Binding DUF357 with an antibody Fv

Target, the DUF357 domain-containing protein from Candidatus Bathyarchaeota archaeon: MGWEDDKMKMESLIEKYVQKTEAVLKKIELAEKPVFDSSKIDEVVNEAKRYLEDAKYYLSKRRLETSLASVAYSEGLLDALRMLDLVKFEW

Starting antibody, numbered sequentially along each chain: VH: EVQLVQSGAEVKKPGESLKISCKGSGYTFTDHEIGWVRQMPGKGLEWMGIIDPHNSLTRYSPSFQGQVTISADKSITTAYLQWSSLKASDTAMYYCARRLHTTALDYWGQGTLVTVSS VL: DIVMTQTPLSSPVTLGQPASISCRSSQSLIAPNGIEALSWLQQRPGQPPRLLIYDASYRASGVPDRFSGSGAGTDFTLKISRVEAEDVGVYYCMQLKQHPFTFGGGTKVEIK

All structures and binding effects here are computed predictions, not laboratory measurements.

Trial 1. Would I regret ordering heavy-chain Leu100 to Ser and His101 to Trp with light-chain Pro32 to Leu and Asn33 to Gln? Prediction: Probably; binding gets far worse. Originally, both heavy-chain residues touch target Tyr57 and both light-chain residues touch target Tyr51. The variant cannot be placed reliably, leaving the cause unclear. The starting design remains the current lead.

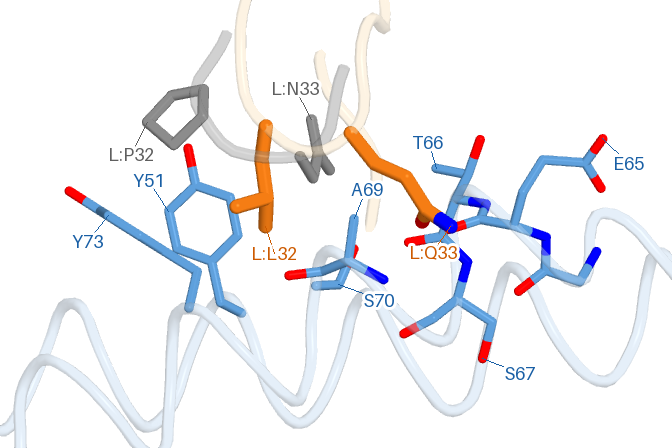
Light-chain Asn33 to Gln and Pro32 to Leu overlaid on the earlier pose, with old side chains gray, new ones orange and target residues, including Tyr51 and Ser70, blue. The close-ups each come from a single predicted structure, whose polar contacts are dashed; the text follows the consensus of the predictions, so the two can differ.

Trial 2. Does heavy-chain Thr102 to Ser make a better or a worse binder? Prediction: Neither; it stays comparable. Serine keeps both hydrogen bonds to target Asp54 but loses packing against target Arg50, Tyr51 and Asp54, suggesting that threonine's methyl group is dispensable. Threonine stays.

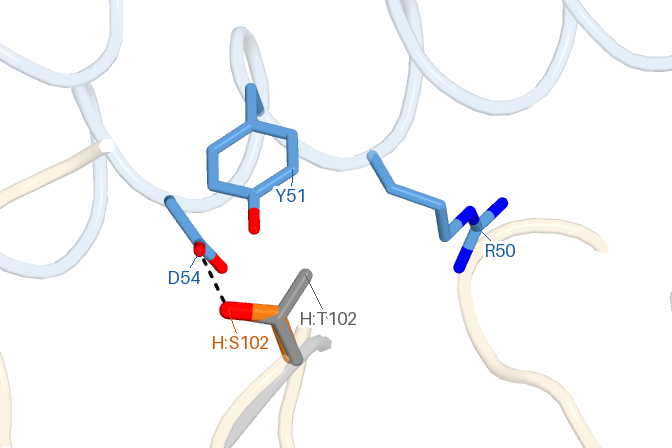
Heavy-chain Thr102 to Ser beside target Arg50, Tyr51 and Asp54.

Trial 3. Good or bad for binding: heavy-chain Arg99 to Gln with light-chain Asn33 to Gly? Prediction: Very bad. Glutamine removes a positive charge near target Arg50, while glycine deletes a side chain that hydrogen-bonds to target Ser70. That loss may outweigh any relief from repulsion, but no dependable pose supports an explanation.

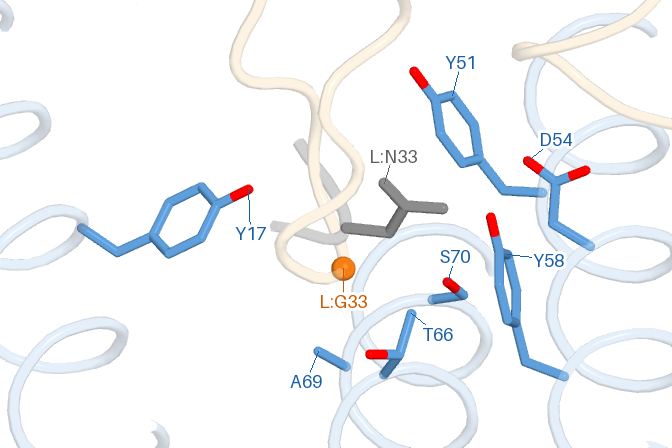
Light-chain Asn33 to Gly near target Tyr51 and Ser70.

Trial 4. Does heavy-chain Glu33 to Tyr with light-chain Ala31 to Asp, Tyr54 to Trp and Tyr58 to Phe improve binding? Prediction: No, a large regression. The mutations remove groups that form a salt bridge with target Arg50 and a hydrogen bond with target Tyr57. The new pose is too uncertain to interpret.

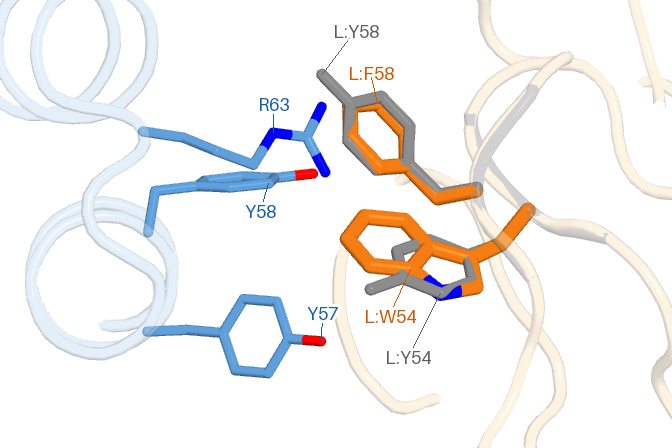
Light-chain Tyr54 to Trp and Tyr58 to Phe, overlaid on the earlier pose near target Tyr57, Tyr58 and Arg63.

Trial 5. Is heavy-chain His101 to Ile something I'd regret ordering? Prediction: No, it improves binding. Histidine lies against target Glu53, Asp54 and Tyr57; isoleucine trades the first of these for target Tyr58. A hydrophobic side chain plausibly suits the two aromatic rings. This becomes the current lead.

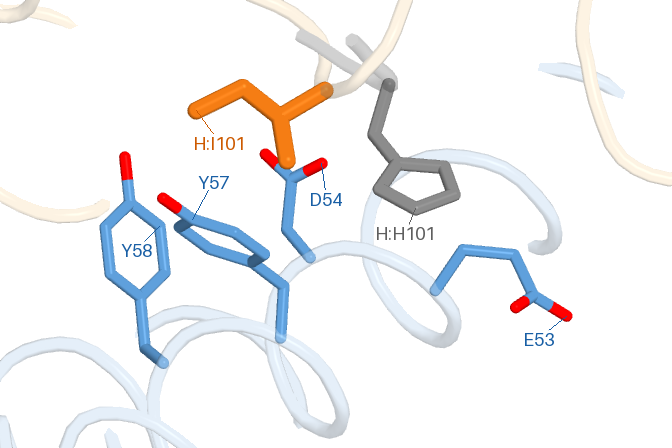
Heavy-chain His101 to Ile beside target Asp54, Tyr57 and Tyr58.

Trial 6. Do light-chain Asn33 to Tyr and Gly34 to Val make a better or a worse binder? Prediction: A worse binder. Tyrosine reaches target Tyr73 but loses the hydrogen bond to target Ser70. Valine adds packing but loses glycine's backbone hydrogen bond to target Tyr17. Extra bulk seems a poor substitute for these polar contacts.

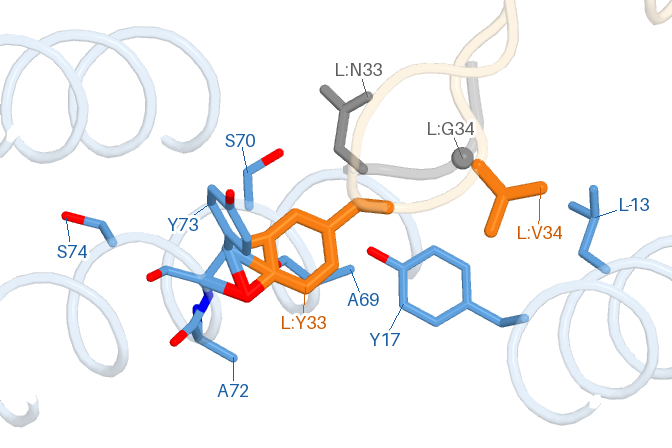
Light-chain Asn33 to Tyr and Gly34 to Val near target Tyr17, Ser70 and Tyr73.

Trial 7. Good or bad for binding: heavy-chain Leu57 to Val? Prediction: Neither good nor bad. The shorter valine still touches target Asn46 but no longer reaches target Asp42 or Glu43, so that packing appears to matter little. Leucine stays.

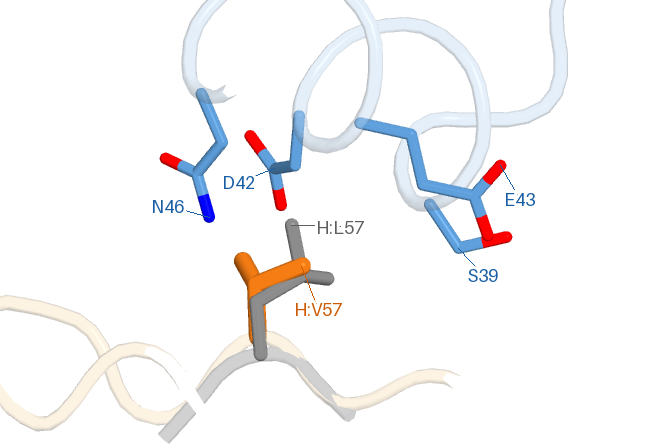
Heavy-chain Leu57 to Val near target Asp42, Glu43 and Asn46.

Trial 8. Does heavy-chain Asp52 to Tyr with light-chain Ile35 to Val improve binding? Prediction: Yes, an improvement. Tyrosine replaces salt bridges to target Lys49 and Arg50 with packing, perhaps exploiting their long side chains. Valine preserves contact with target Thr66. Neither mutation can be credited alone, and both enter the current lead.

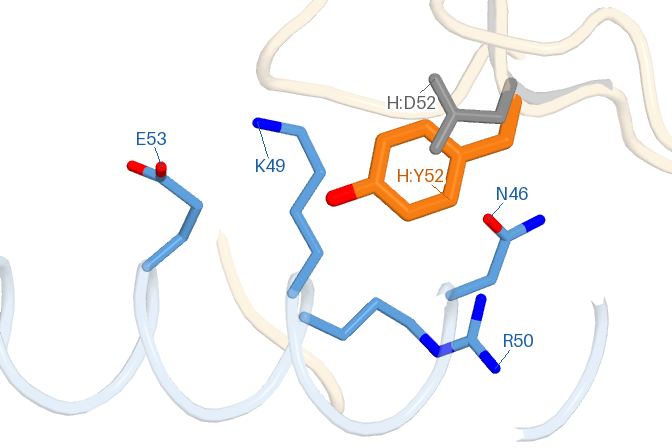
Heavy-chain Asp52 to Tyr beside target Asn46, Lys49 and Arg50.

Trial 9. Would I regret ordering heavy-chain Glu33 to Asp with light-chain Asp55 to Trp? Prediction: Probably; binding gets much worse. The shorter heavy-chain acid still pairs with target Arg50 but packs less. Tryptophan keeps a hydrogen bond to target Tyr58 but forfeits the salt bridge to target Arg63, a likely contributor.

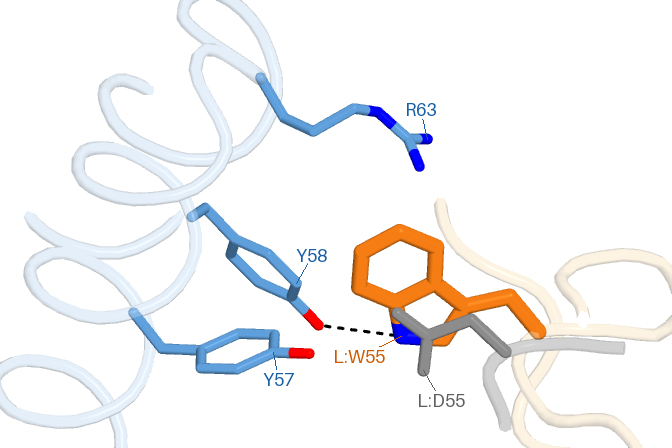
Light-chain Asp55 to Trp near target Tyr57, Tyr58 and Arg63.

Trial 10. Is the binder better or worse with heavy-chain His54 to Asp? Prediction: Neither; it stays comparable. A salt bridge to target Lys49 replaces packing there and a hydrogen bond to target Asn46, while heavy-chain Asp31 loses its own bridge to that lysine. The exchange seems even, and histidine stays.

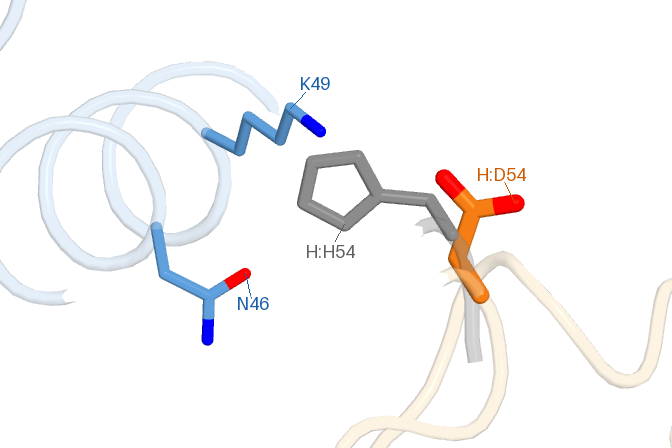
Heavy-chain His54 to Asp beside target Asn46 and Lys49.

Trial 11. Good or bad for binding: heavy-chain Arg59 to Gln? Prediction: Neither. Arginine forms a salt bridge with target Glu43, which glutamine only grazes, so this charge pair appears to add little. The current lead keeps arginine.

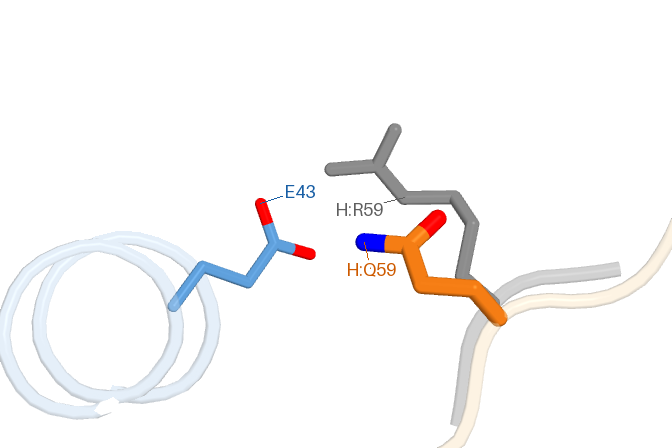
Heavy-chain Arg59 to Gln near target Glu43.

Trial 12. Does heavy-chain His54 to Asp with light-chain Asn33 to Pro improve binding? Prediction: No, a regression. Aspartate again pairs with target Lys49, while proline loses contact with target Tyr51 and the hydrogen bond to target Ser70. Since the aspartate alone is neutral, proline is the likelier cause in this combination.

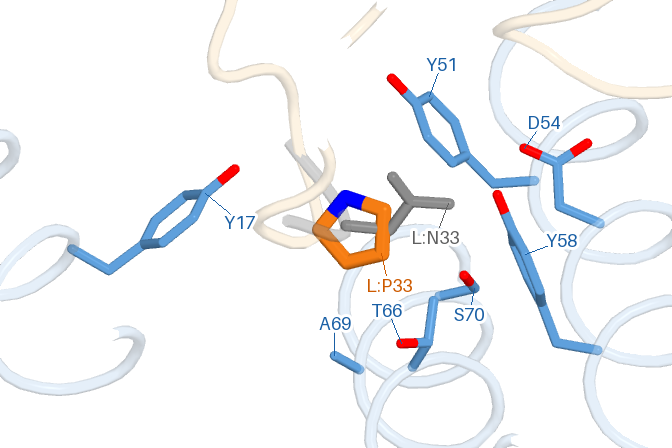
Light-chain Asn33 to Pro near target Tyr51, Ala69 and Ser70.

Trial 13. Is light-chain Asp55 to Met something I'd regret ordering? Prediction: Probably; binding gets worse. Methionine rests against target Tyr58 but supplies neither aspartate's hydrogen bond to it nor the salt bridge to target Arg63. As with tryptophan, hydrophobic contact apparently cannot replace the acid.

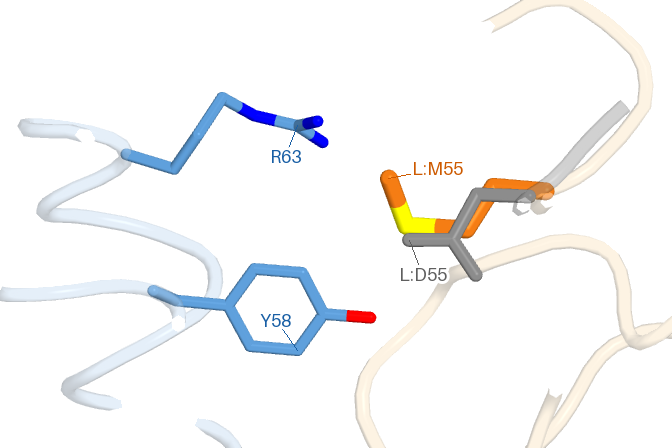
Light-chain Asp55 to Met beside target Tyr58 and Arg63.

Trial 14. Do heavy-chain Asp31 to Ser and Glu33 to Asp with light-chain Ile30 to Leu and Asn33 to Pro make a better or a worse binder? Prediction: Neither; it stays comparable. Serine drops a salt bridge to target Lys49, aspartate keeps one to target Arg50, and leucine shifts packing from target Lys16 to Leu13 and Tyr17. Proline retains contact with target Tyr51 here, so its cost may depend on context. None is carried forward.

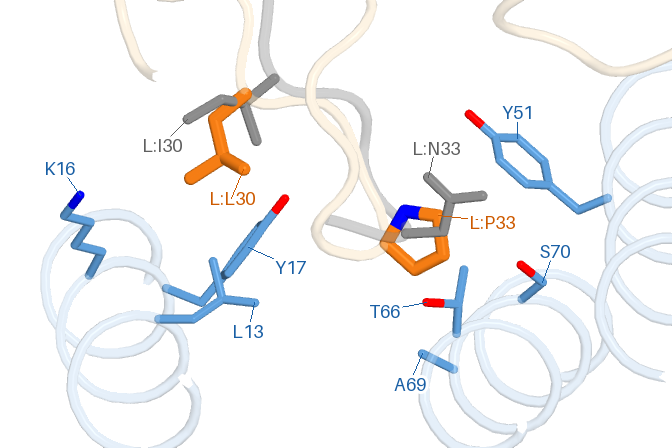
Light-chain Asn33 to Pro and Ile30 to Leu near target Leu13, Tyr17 and Tyr51.

Trial 15. Good or bad for binding: heavy-chain Tyr52 to Asp and His54 to Asp with light-chain Ile30 to Leu and Ala31 to Ser? Prediction: Good. Both aspartates form salt bridges with target Lys49, replacing ring packing. Leucine extends contact from target Lys16 to include Leu13 and Tyr17, and serine preserves a backbone hydrogen bond to target Tyr17. Charge pairing and broader packing may both help. All four join the current lead.

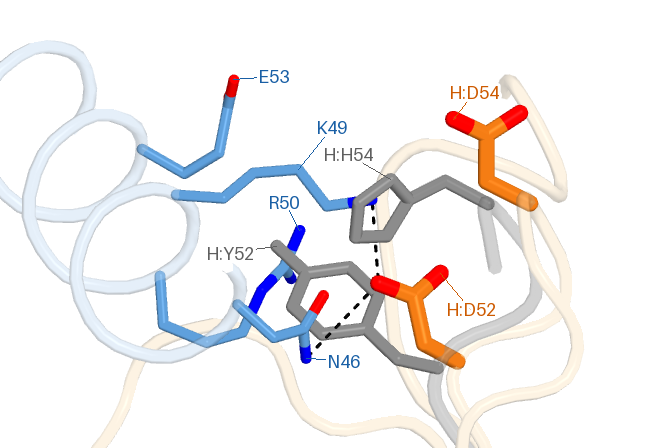
Heavy-chain Tyr52 to Asp and His54 to Asp near target Asn46 and Lys49.

Trial 16. Do heavy-chain Asp31 to Leu and Leu100 to Phe with light-chain Leu30 to Tyr and Tyr54 to Trp improve binding? Prediction: No, a regression. Both heavy-chain positions keep their contacts, and the new tyrosine hydrogen-bonds to target Lys16. However, tryptophan loses the hydrogen bond to target Tyr57, and light-chain Asp55 loses its bond to target Tyr58, possibly through crowding.

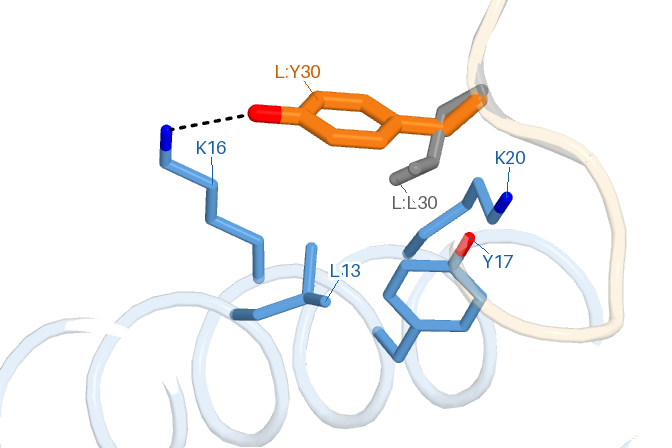
Light-chain Leu30 to Tyr near target Leu13, Lys16 and Tyr17.

Trial 17. Would I regret ordering heavy-chain Asp31 to Arg with light-chain Asn33 to Trp? Prediction: Probably; binding gets worse. Arginine trades a backbone hydrogen bond to target Arg50 for a salt bridge with target Glu53, but approaches the positive target Lys56. Tryptophan reaches target Tyr73 while losing the hydrogen bond to target Ser70. Either mutation could be responsible.

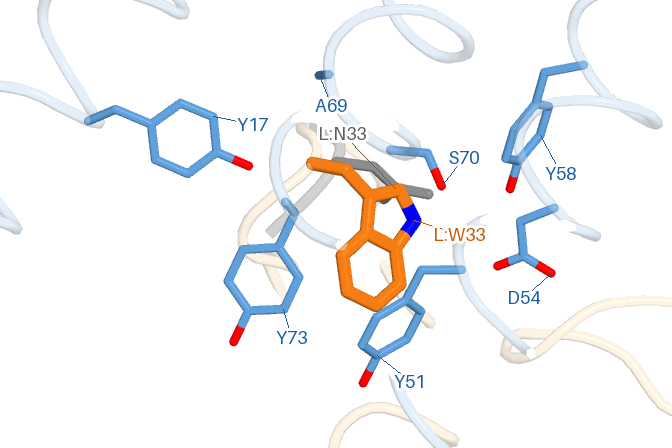
Light-chain Asn33 to Trp near target Tyr51, Ser70 and Tyr73.

The best design overall comes from trial 15: VH: EVQLVQSGAEVKKPGESLKISCKGSGYTFTDHEIGWVRQMPGKGLEWMGIIDPDNSLTRYSPSFQGQVTISADKSITTAYLQWSSLKASDTAMYYCARRLITTALDYWGQGTLVTVSS VL: DIVMTQTPLSSPVTLGQPASISCRSSQSLLSPNGVEALSWLQQRPGQPPRLLIYDASYRASGVPDRFSGSGAGTDFTLKISRVEAEDVGVYYCMQLKQHPFTFGGGTKVEIK

It differs from the start by heavy-chain His54 to Asp and His101 to Ile, and light-chain Ile30 to Leu, Ala31 to Ser and Ile35 to Val. It is predicted to bind far better, with moderate confidence in the modelled interface.

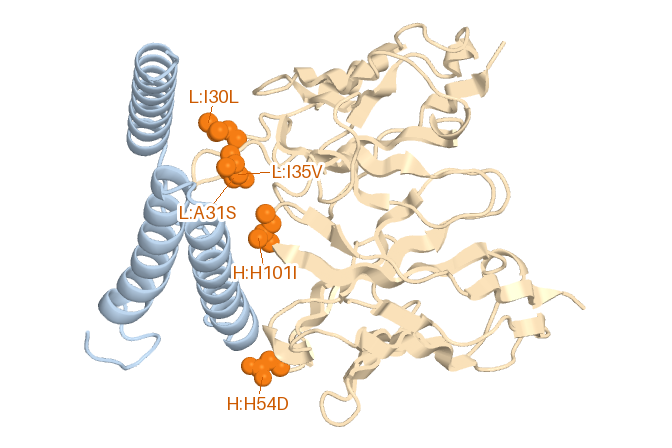
The final complex, with target pale blue, binder pale orange and side chains that differ from the start as orange spheres.

At the center of this interface, the predictions favor hydrophobic isoleucine at heavy-chain 101 against target Tyr57 and Tyr58, the only gain traced to one mutation. Beside it, threonine or serine at heavy-chain 102 offers a hydroxyl to target Asp54. In the light chain, they favor an acid at 55 for target Tyr58 and Arg63, and compact Asn33 and Gly34 for hydrogen bonds to target Ser70 and Tyr17. Acids at heavy-chain 52 and 54 around target Lys49, and light-chain Leu30 against target Leu13 and Tyr17, are favored as part of a combination.

Heavy-chain 57 and 59 each tolerate a smaller side chain. The predictions argue against replacing light-chain Asp55 with a hydrophobic residue and, judging only from combined mutations, against large rings at light-chain 33 or tryptophan at light-chain 54, where added packing comes at the expense of existing hydrogen bonds.